A binder at this site has to cover a helical surface rich in aromatic and small nonpolar side chains while accommodating the arginines and glutamates around it and an adjoining loop. The target is a zf-TFIIB domain-containing protein from Thermoproteus, possibly a single domain of it, and the binder is a nanobody. All structures and binding changes described here come from a prediction model rather than from measurement.

Target sequence: MRPSPLWFETTYRCPSCGAPLVYIEKGGAAVLKCQACGGSVWTELREAGRFVVGGRLEWRRFMEFLYAAYAYRLAMKA

Starting nanobody: QVQLQESGGGLEQAGDSLRLSCAASGLTFSRYYDGWFRQAPGKEREFVAYIRSNGDITYYTNSVKGRFTISRDNAKNTVYLQMNSLKPEDTAVYYCARVGLDISSGGIRGKVYWGQGTQVTVSS

A model of the two together, with the target as the first chain:
Amino acid sequence: MRPSPLWFETTYRCPSCGAPLVYIEKGGAAVLKCQACGGSVWTELREAGRFVVGGRLEWRRFMEFLYAAYAYRLAMKA
Amino acid sequence: QVQLQESGGGLEQAGDSLRLSCAASGLTFSRYYDGWFRQAPGKEREFVAYIRSNGDITYYTNSVKGRFTISRDNAKNTVYLQMNSLKPEDTAVYYCARVGLDISSGGIRGKVYWGQGTQVTVSS
Repeated sequence: MRPSPLWFETTYRCPSCGAPLVYIEKGGAAVLKCQACGGSVWTELREAGRFVVGGRLEWRRFMEFLYAAYAYRLAMKA
Repeated sequence: QVQLQESGGGLEQAGDSLRLSCAASGLTFSRYYDGWFRQAPGKEREFVAYIRSNGDITYYTNSVKGRFTISRDNAKNTVYLQMNSLKPEDTAVYYCARVGLDISSGGIRGKVYWGQGTQVTVSS
């Protein structure tokens, strides 16, 4: 049985083009990707553990972490 | 708009310490991340460290872990990089940067602001 990827559209927008970013889990990675321009950032899924409080993932903090990384990476290439 | 002003760079000997400061002024964001980056001559700008606006999350590139510490003083709207056990390989222009989160009905969009850079030179 193949695992299904976790995938959903976030409320975060690409700093460059304004399109919605999608969150994807695959192969032990957590990925934040722009649907339009294809930019992305990733981290190991186990890094989400830094954002677990009381046994629950604080999703907003984890997404902010990934989005900051995305925004910095994009700005460094400009 | 946010304006960022670095200070504290200079010429140091290997093994010395140096503290960089980055004072932010202008528009206030409720959520933002500040970071330090560096660029050595002929090399790409590289990530050094960043810190969430409330200080609860920090992250470092591997080559500086245990030697550099990022911190902030929100009353002064200032972020710091304490650099200990300096090595010649730390020689670079150090830039601070801020990602401010703009929250609107259409979603959350970040904007990155850069400082002008401060030179750190470490001789052996």

Numbering is sequential along each chain, with no antibody scheme applied. Substitutions are always in the binder, and target residues are labelled as such. Each step modifies the running best, initially the starting nanobody.

Step 1 is Y50F + V99W. In CDR2, Y50 rests against target F65, while V99 in CDR3 contacts target A71 and Y72. The pair is likely, relative to the running best, highly detrimental to binding, and is dropped. The model cannot place the variant with confidence. Tryptophan may be too large for the space valine fills against the helix, although loss of the Y50 hydroxyl could also contribute.

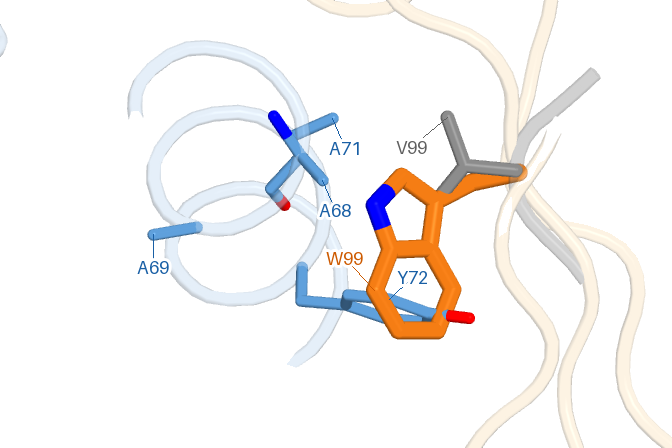
V99W, overlaid on the earlier pose, beside target A68, A69, A71 and Y72, with the old side chain gray, the new one orange and target residues blue. The close-ups each come from a single predicted structure, whose polar contacts are dashed; only those that persist from model to model count as bonds in the text.

Step 2 is T58W + I108L + V112Y. T58 in CDR2 has no stable partner. In CDR3, I108 forms main-chain hydrogen bonds with target T11 and R13 and lies against target Y12, and V112 covers target A71, Y72 and A75. For this variant, binding probably deteriorates sharply, and it is discarded. No reliable pose emerges. Tyrosine could crowd the helix and leucine could disturb the backbone pairing, but the three effects are inseparable.

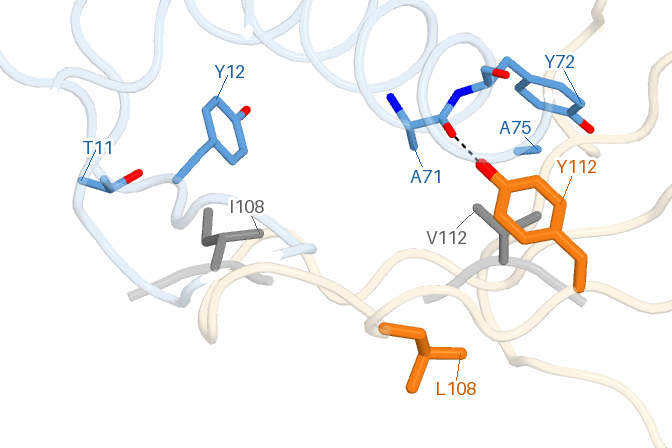
V112Y and I108L with target T11, Y12, A71, Y72 and A75.

Step 3 is R98Y + L101R + G107S, all in CDR3. R98 grazes target Y72, L101 leans on target Y67, and G107 is at the margin of target T11 and R13. Think of the set as a large predicted downgrade to binding, which is not kept. Its placement is uncertain. Replacing a leucine beside an aromatic ring with a charged group may be costly, but no single substitution can be blamed.

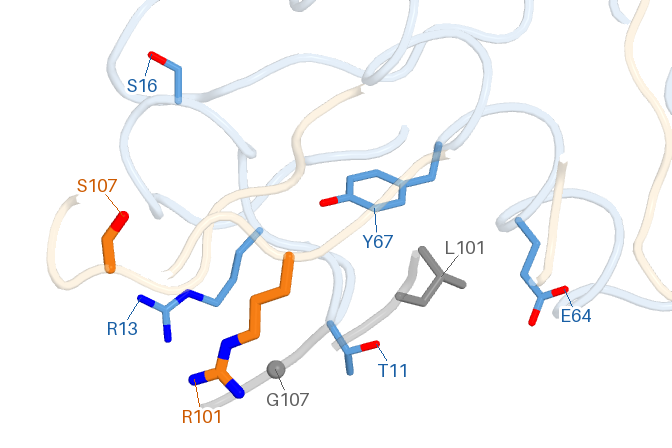
L101R and G107S, overlaid on the earlier pose, near target T11, R13, E64 and Y67.

Step 4 is Y59G + V112S. Y59 in CDR2 spans target R50 and F65, and V112 sits on target A71, Y72 and A75. The pair is predicted to reduce affinity, so the running best stands. The nanobody adopts a different pose, with S112 against target F65 and G59 lacking a lasting contact. Stripping nonpolar surface from two separate patches plausibly loosens the original orientation.

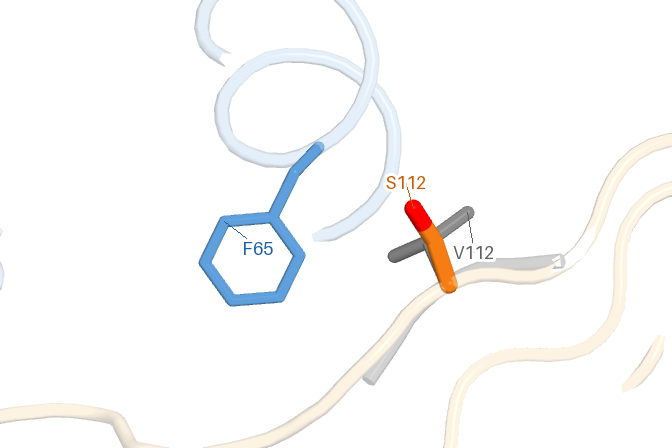
V112S near target F65, with the old binder overlaid on the new pose.

Step 5 is A97V + R98G + L101H. A97 contacts target Y72 through both packing and a backbone hydrogen bond, R98 skims the same residue, and L101 meets target Y67. Once these are made, the modelled interaction is severely undermined, and the set is rejected. The complex has no dependable geometry. Added bulk at 97, a more flexible backbone at 98 and polarity at 101 are all possible causes.

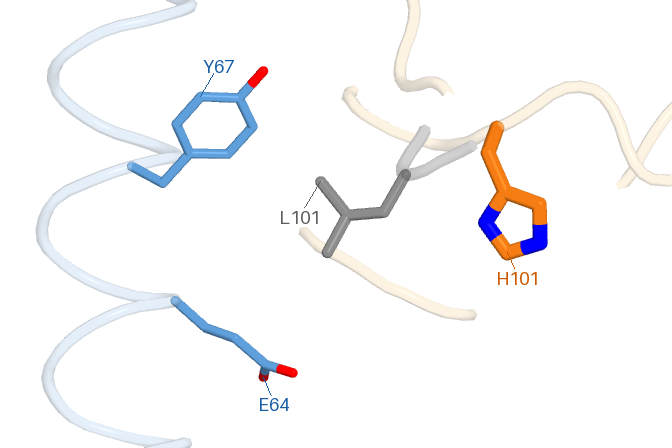
L101H, overlaid on the earlier pose, with target E64 and Y67.

Step 6 is D56S, at a CDR2 aspartate that forms a salt bridge with target R61. For predicted binding, D56S is neutral, and the aspartate stays. Serine only brushes target R61. The ion pair apparently contributes little net stabilization, as is common when water competes for both charges.

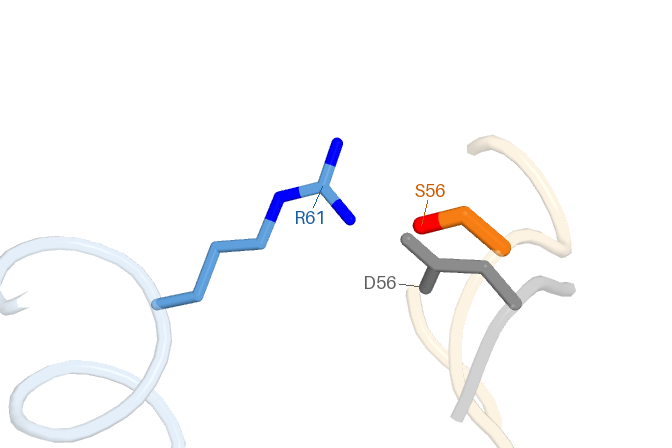
D56S beside target R61.

Step 7 is R31Y + K111S. R31 in CDR1 forms a salt bridge with target E64 but also approaches the positive charge of target R60, whereas K111 in CDR3 has no regular contact. The pair is likely neutral for binding and is not adopted. Y31 makes glancing contact with target E64, and S111 stays clear. Losing an attraction and a repulsion together may roughly balance.

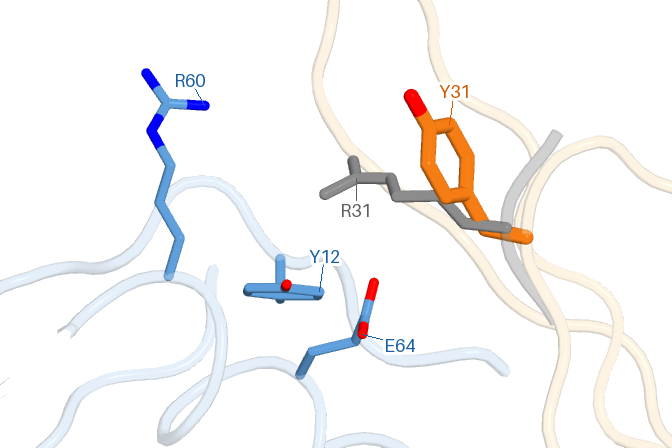
R31Y with target Y12, R60 and E64.

Step 8 is Y59V + L101F + G110M. Y59 lies across target R50 and F65, L101 adjoins target Y67, and the backbone of G110 in CDR3 hydrogen-bonds to that tyrosine. For this variant, binding probably deteriorates greatly, and nothing is retained. The model settles on no trustworthy pose. Two larger side chains may overcrowd the region around target Y67, while valine offers less surface than tyrosine at 59.

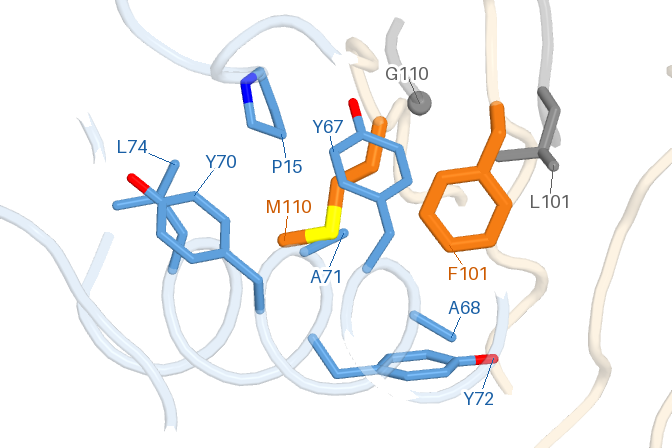
G110M and L101F, overlaid on the earlier pose, near target P15, Y67, Y70, A71 and L74.

Step 9 is Y50L + L101D + G106D. Y50 contacts target F65, L101 contacts target Y67, and the G106 backbone in CDR3 hydrogen-bonds to target R13. Think of these as a major predicted downgrade, leaving the running best unchanged. The variant cannot be reliably positioned. Although aspartate at 106 might complement the arginine, the set also removes an aromatic ring and puts a carboxylate at a nonpolar contact, either of which could dominate.

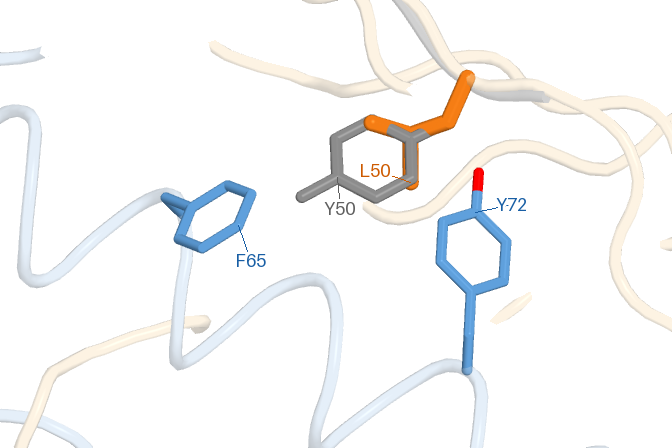
Y50L, overlaid on the earlier pose, with target F65 and Y72.

Step 10 is Y50F + Y59I + G110P. Both tyrosines touch target F65, Y59 also reaches target R50, and G110 bonds through its backbone to target Y67. The combination is predicted to reduce affinity steeply and is set aside. No convincing complex results. Proline restricts the backbone and lacks an amide hydrogen, which may matter at 110, though the altered tyrosines are equally suspect.

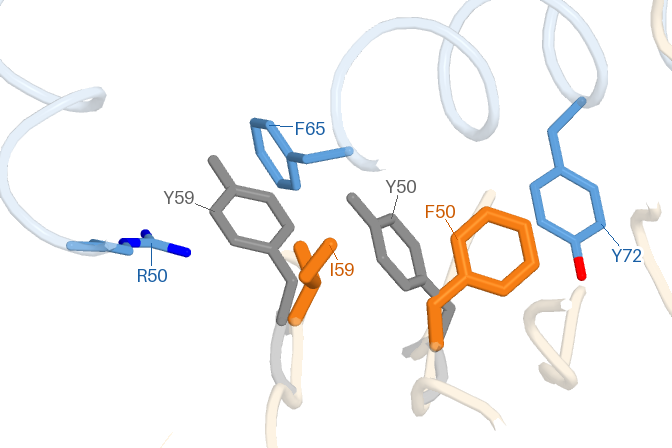
Y59I and Y50F, overlaid on the earlier pose, with target R50, F65 and Y72.

Step 11 is R98F, at a residue only marginally in contact with target Y72. Once it is made, the computed interaction is badly undermined, so arginine remains. The pose becomes uncertain, which so small a contact does not explain. R98 may instead support the conformation of CDR3, and its replacement could then suffice to account for steps 3 and 5.

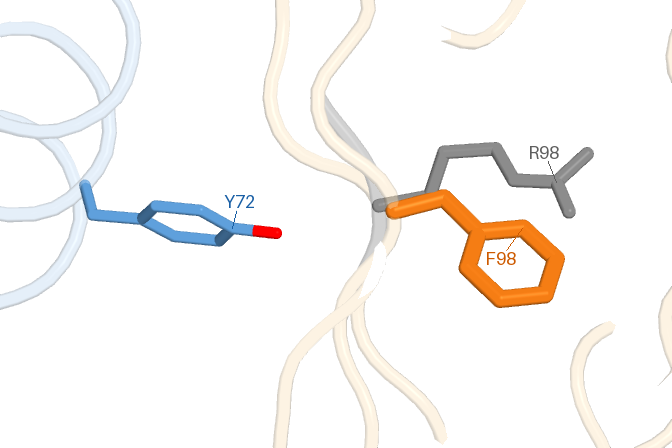
R98F, overlaid on the earlier pose, beside target Y72.

Step 12 is R109G. This CDR3 arginine hydrogen-bonds to the backbone of target C14, P15 and S16 and rests on target P15. For predicted binding, R109G is beneficial, and the variant becomes the running best. The G109 backbone now bonds to target Y67. Binder T58 gains a backbone hydrogen bond to target R50, Y33 gains packing on target F65, and V99 shifts from target A71 to A68. Binder Y33 loses its hydrogen bond to target E64, and Y59 its packing on target R50. Glycine may let the loop settle better, outweighing the arginine's contacts.

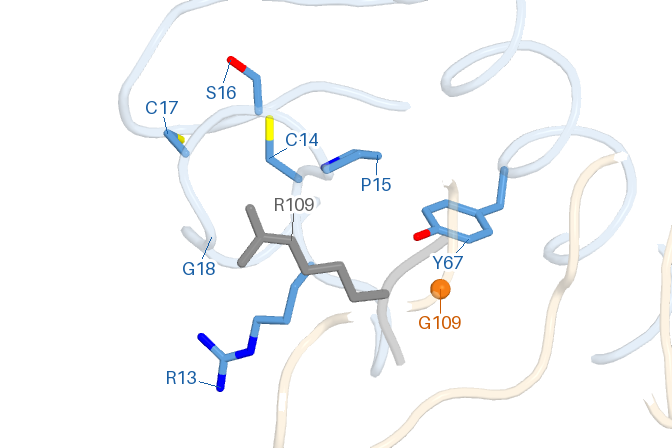
R109G with target R13, C14, P15, S16 and Y67.

Step 13 is R31L + T58Q + G100Q. R31 packs and pairs with target E64 near target R60, T58 bonds through its backbone to target R50, and G100 in CDR3 brushes target Y67. The set is likely strongly detrimental to binding and is dropped. L31 keeps the packing without the salt bridge, Q58 keeps the backbone bond, and Q100 has no firm contact. Despite a few gains elsewhere, binder V99 and L101 lose target A68, and V99 loses a backbone bond to target Y72. CDR3 may be seated less well, although the responsible substitution is unknown.

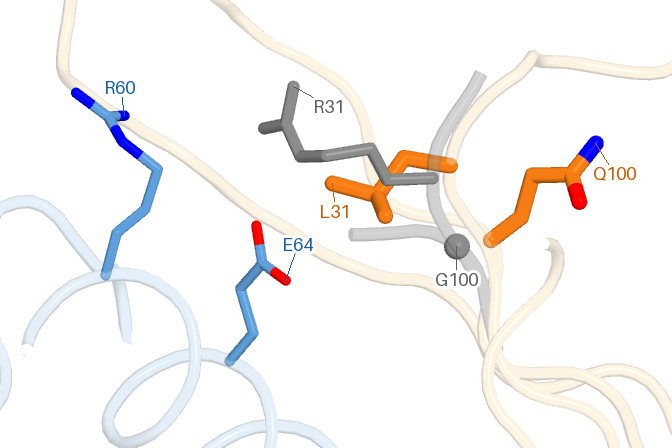
R31L and G100Q with target R60 and E64.

Step 14 is G100V, at the glycine that lightly touches target Y67. For this variant, binding probably persists unchanged, and glycine is kept. V100 finds no consistent partner. Binder G35 gains a backbone bond to target Y72, while G110 loses its bond to target Y67 and I103 leaves target Y12. These changes may offset one another, and glycine does not appear essential here.

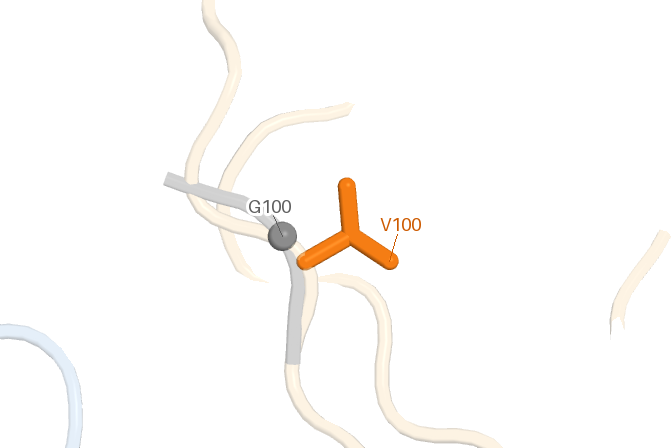
G100V, with no target residue close enough to be drawn.

Step 15 is F29S + R52N. F29 in CDR1 has no sustained contact, while R52 in CDR2 forms a salt bridge with target E64 close to target R60 and R61. Think of the pair as a predicted upgrade to binding, and it is carried forward. S29 remains off the interface, N52 grazes target R61, and binder G35 gains a backbone bond to target Y72. Relief of repulsion from two arginines plausibly outweighs the lost salt bridge, though an indirect effect of F29S cannot be excluded.

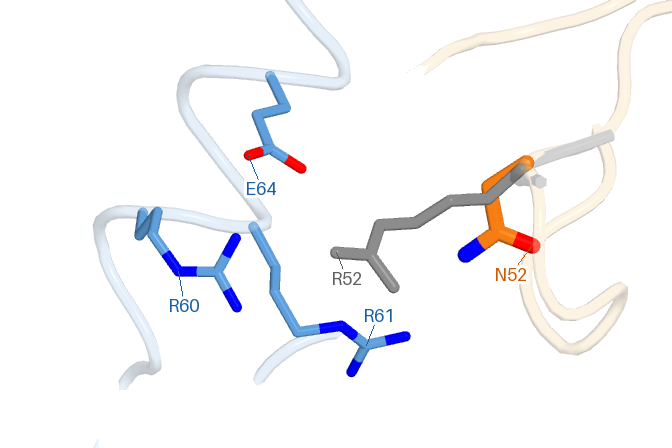
R52N with target R60, R61 and E64.

Step 16 is S104G + G107S in CDR3. S104 lacks a steady partner, and G107 only skirts target T11 and R13. The pair is predicted to preserve affinity and is not taken up. Neither new residue engages the target consistently, which fits the unchanged result.

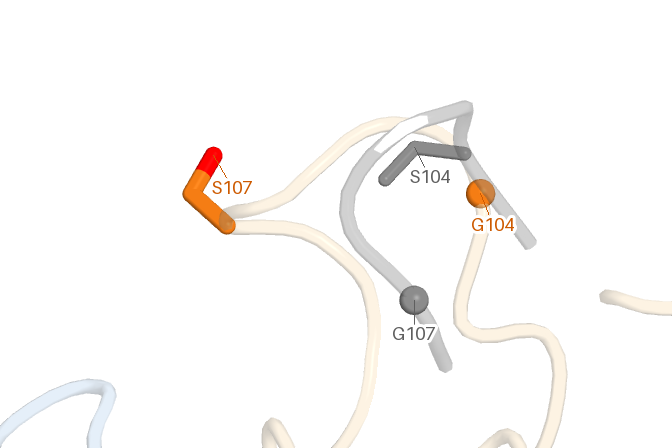
G107S and S104G, with the old binder overlaid on the new pose and no target residue near enough to show.

Step 17 is Y33S + G107S + K111S. Y33 in CDR1 covers target E64, F65 and A68 and has a backbone bond to target Y72. G107 borders target T11 and R13, and K111 makes no stable contact. Once these are made, the modelled interaction is strengthened, giving a new running best. S33 retains only faint contacts and S111 has none that persist, but S107 bonds to target R13 through both side chain and backbone.

Elsewhere, binder Y50 moves from target Y72 to A68, S53 gains a backbone bond to target E64, and framework R45 reaches target M76. Binder R31 escapes the charge of target R60, while G35 loses its bond to target Y72. Removing the bulky ring may allow the surfaces to reseat. G107S and K111S each appeared earlier in a neutral pair, so any benefit from them probably depends on context, and none of the three is isolated.

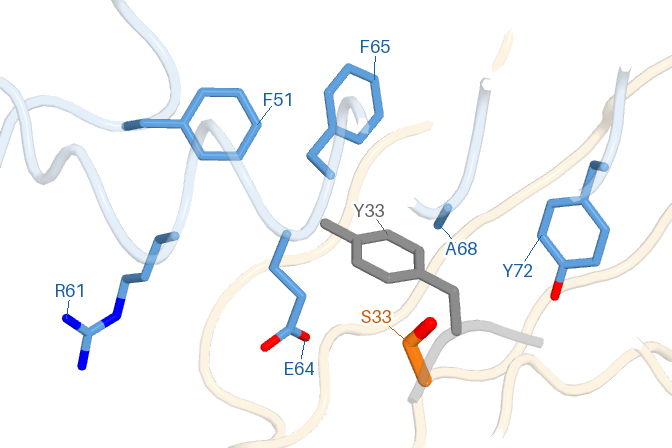
Y33S with target F51, R61, E64, F65, A68 and Y72.

Step 18 is G109D, where the glycine now lightly touches target R13 and Y67. For predicted binding, G109D is detrimental, so glycine stays. D109 only skims target Y67. Binder I103 gains contact with target Y12, but target R13 loses its salt bridge with binder D102 and both bonds with S107. Since glycine outperforms both arginine and aspartate, the loop probably benefits from compactness or backbone freedom here.

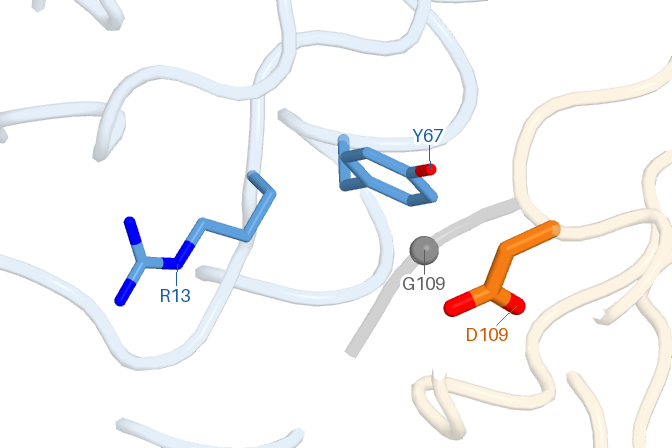
G109D with target R13 and Y67.

Step 19 is N54H, at a CDR2 residue on the fringe of target R61. It is likely neutral for binding and is not kept. Histidine makes the same slight contact, and binder R31 again approaches target R60. The position seems too peripheral for this exchange to matter.

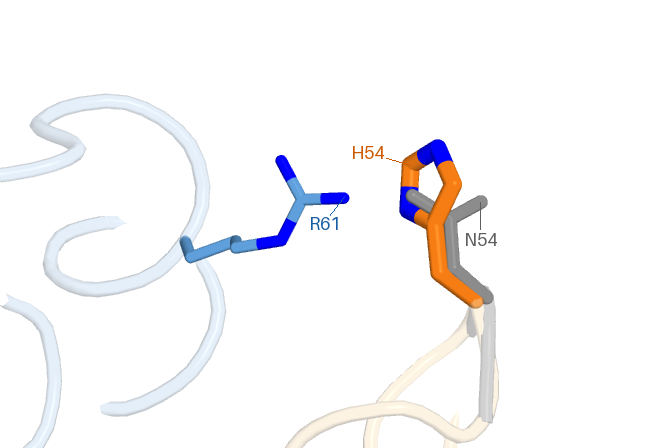
N54H beside target R61.

The best design overall is that of step 17, carrying F29S + Y33S + R52N + G107S + R109G + K111S. It is predicted to bind far better than the starting nanobody, with a confidently modelled interface.

Final nanobody: QVQLQESGGGLEQAGDSLRLSCAASGLTSSRYSDGWFRQAPGKEREFVAYINSNGDITYYTNSVKGRFTISRDNAKNTVYLQMNSLKPEDTAVYYCARVGLDISSGSIGGSVYWGQGTQVTVSS

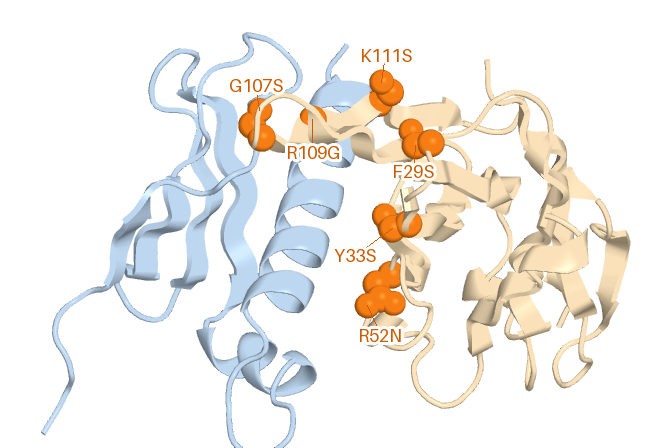
The final complex, with the target pale blue, the binder pale orange and side chains that differ from the start as orange spheres.

The predictions favor a nonpolar core over the target's helical face. Compact binder residues A97, V99, L101 and V112 cover target Y67, A68, A71, Y72 and A75. Framework F37 and W114 meet target Y72 and M76, while binder Y50 and Y59 flank target F65 and I57 contacts target F51. Every variant that enlarges, polarizes or trims the residues at 50, 59, 97, 99, 101 or 112 is predicted to bind worse, though all carry several substitutions.

Around this core, the predictions favor small polar side chains and glycine. Target R13 is held by binder D102, S104 and S107, and I108 pairs with the backbone of target T11 and R13. Glycine is preferred at binder 109 and retained at 110, and the best design has serine at 33 and uncharged asparagine at 52. The salt bridges from binder R31 and D56 appear dispensable. The predictions argue against replacing binder R98, crowding the helix with larger residues, and placing positive charge close to both target R60 and R61.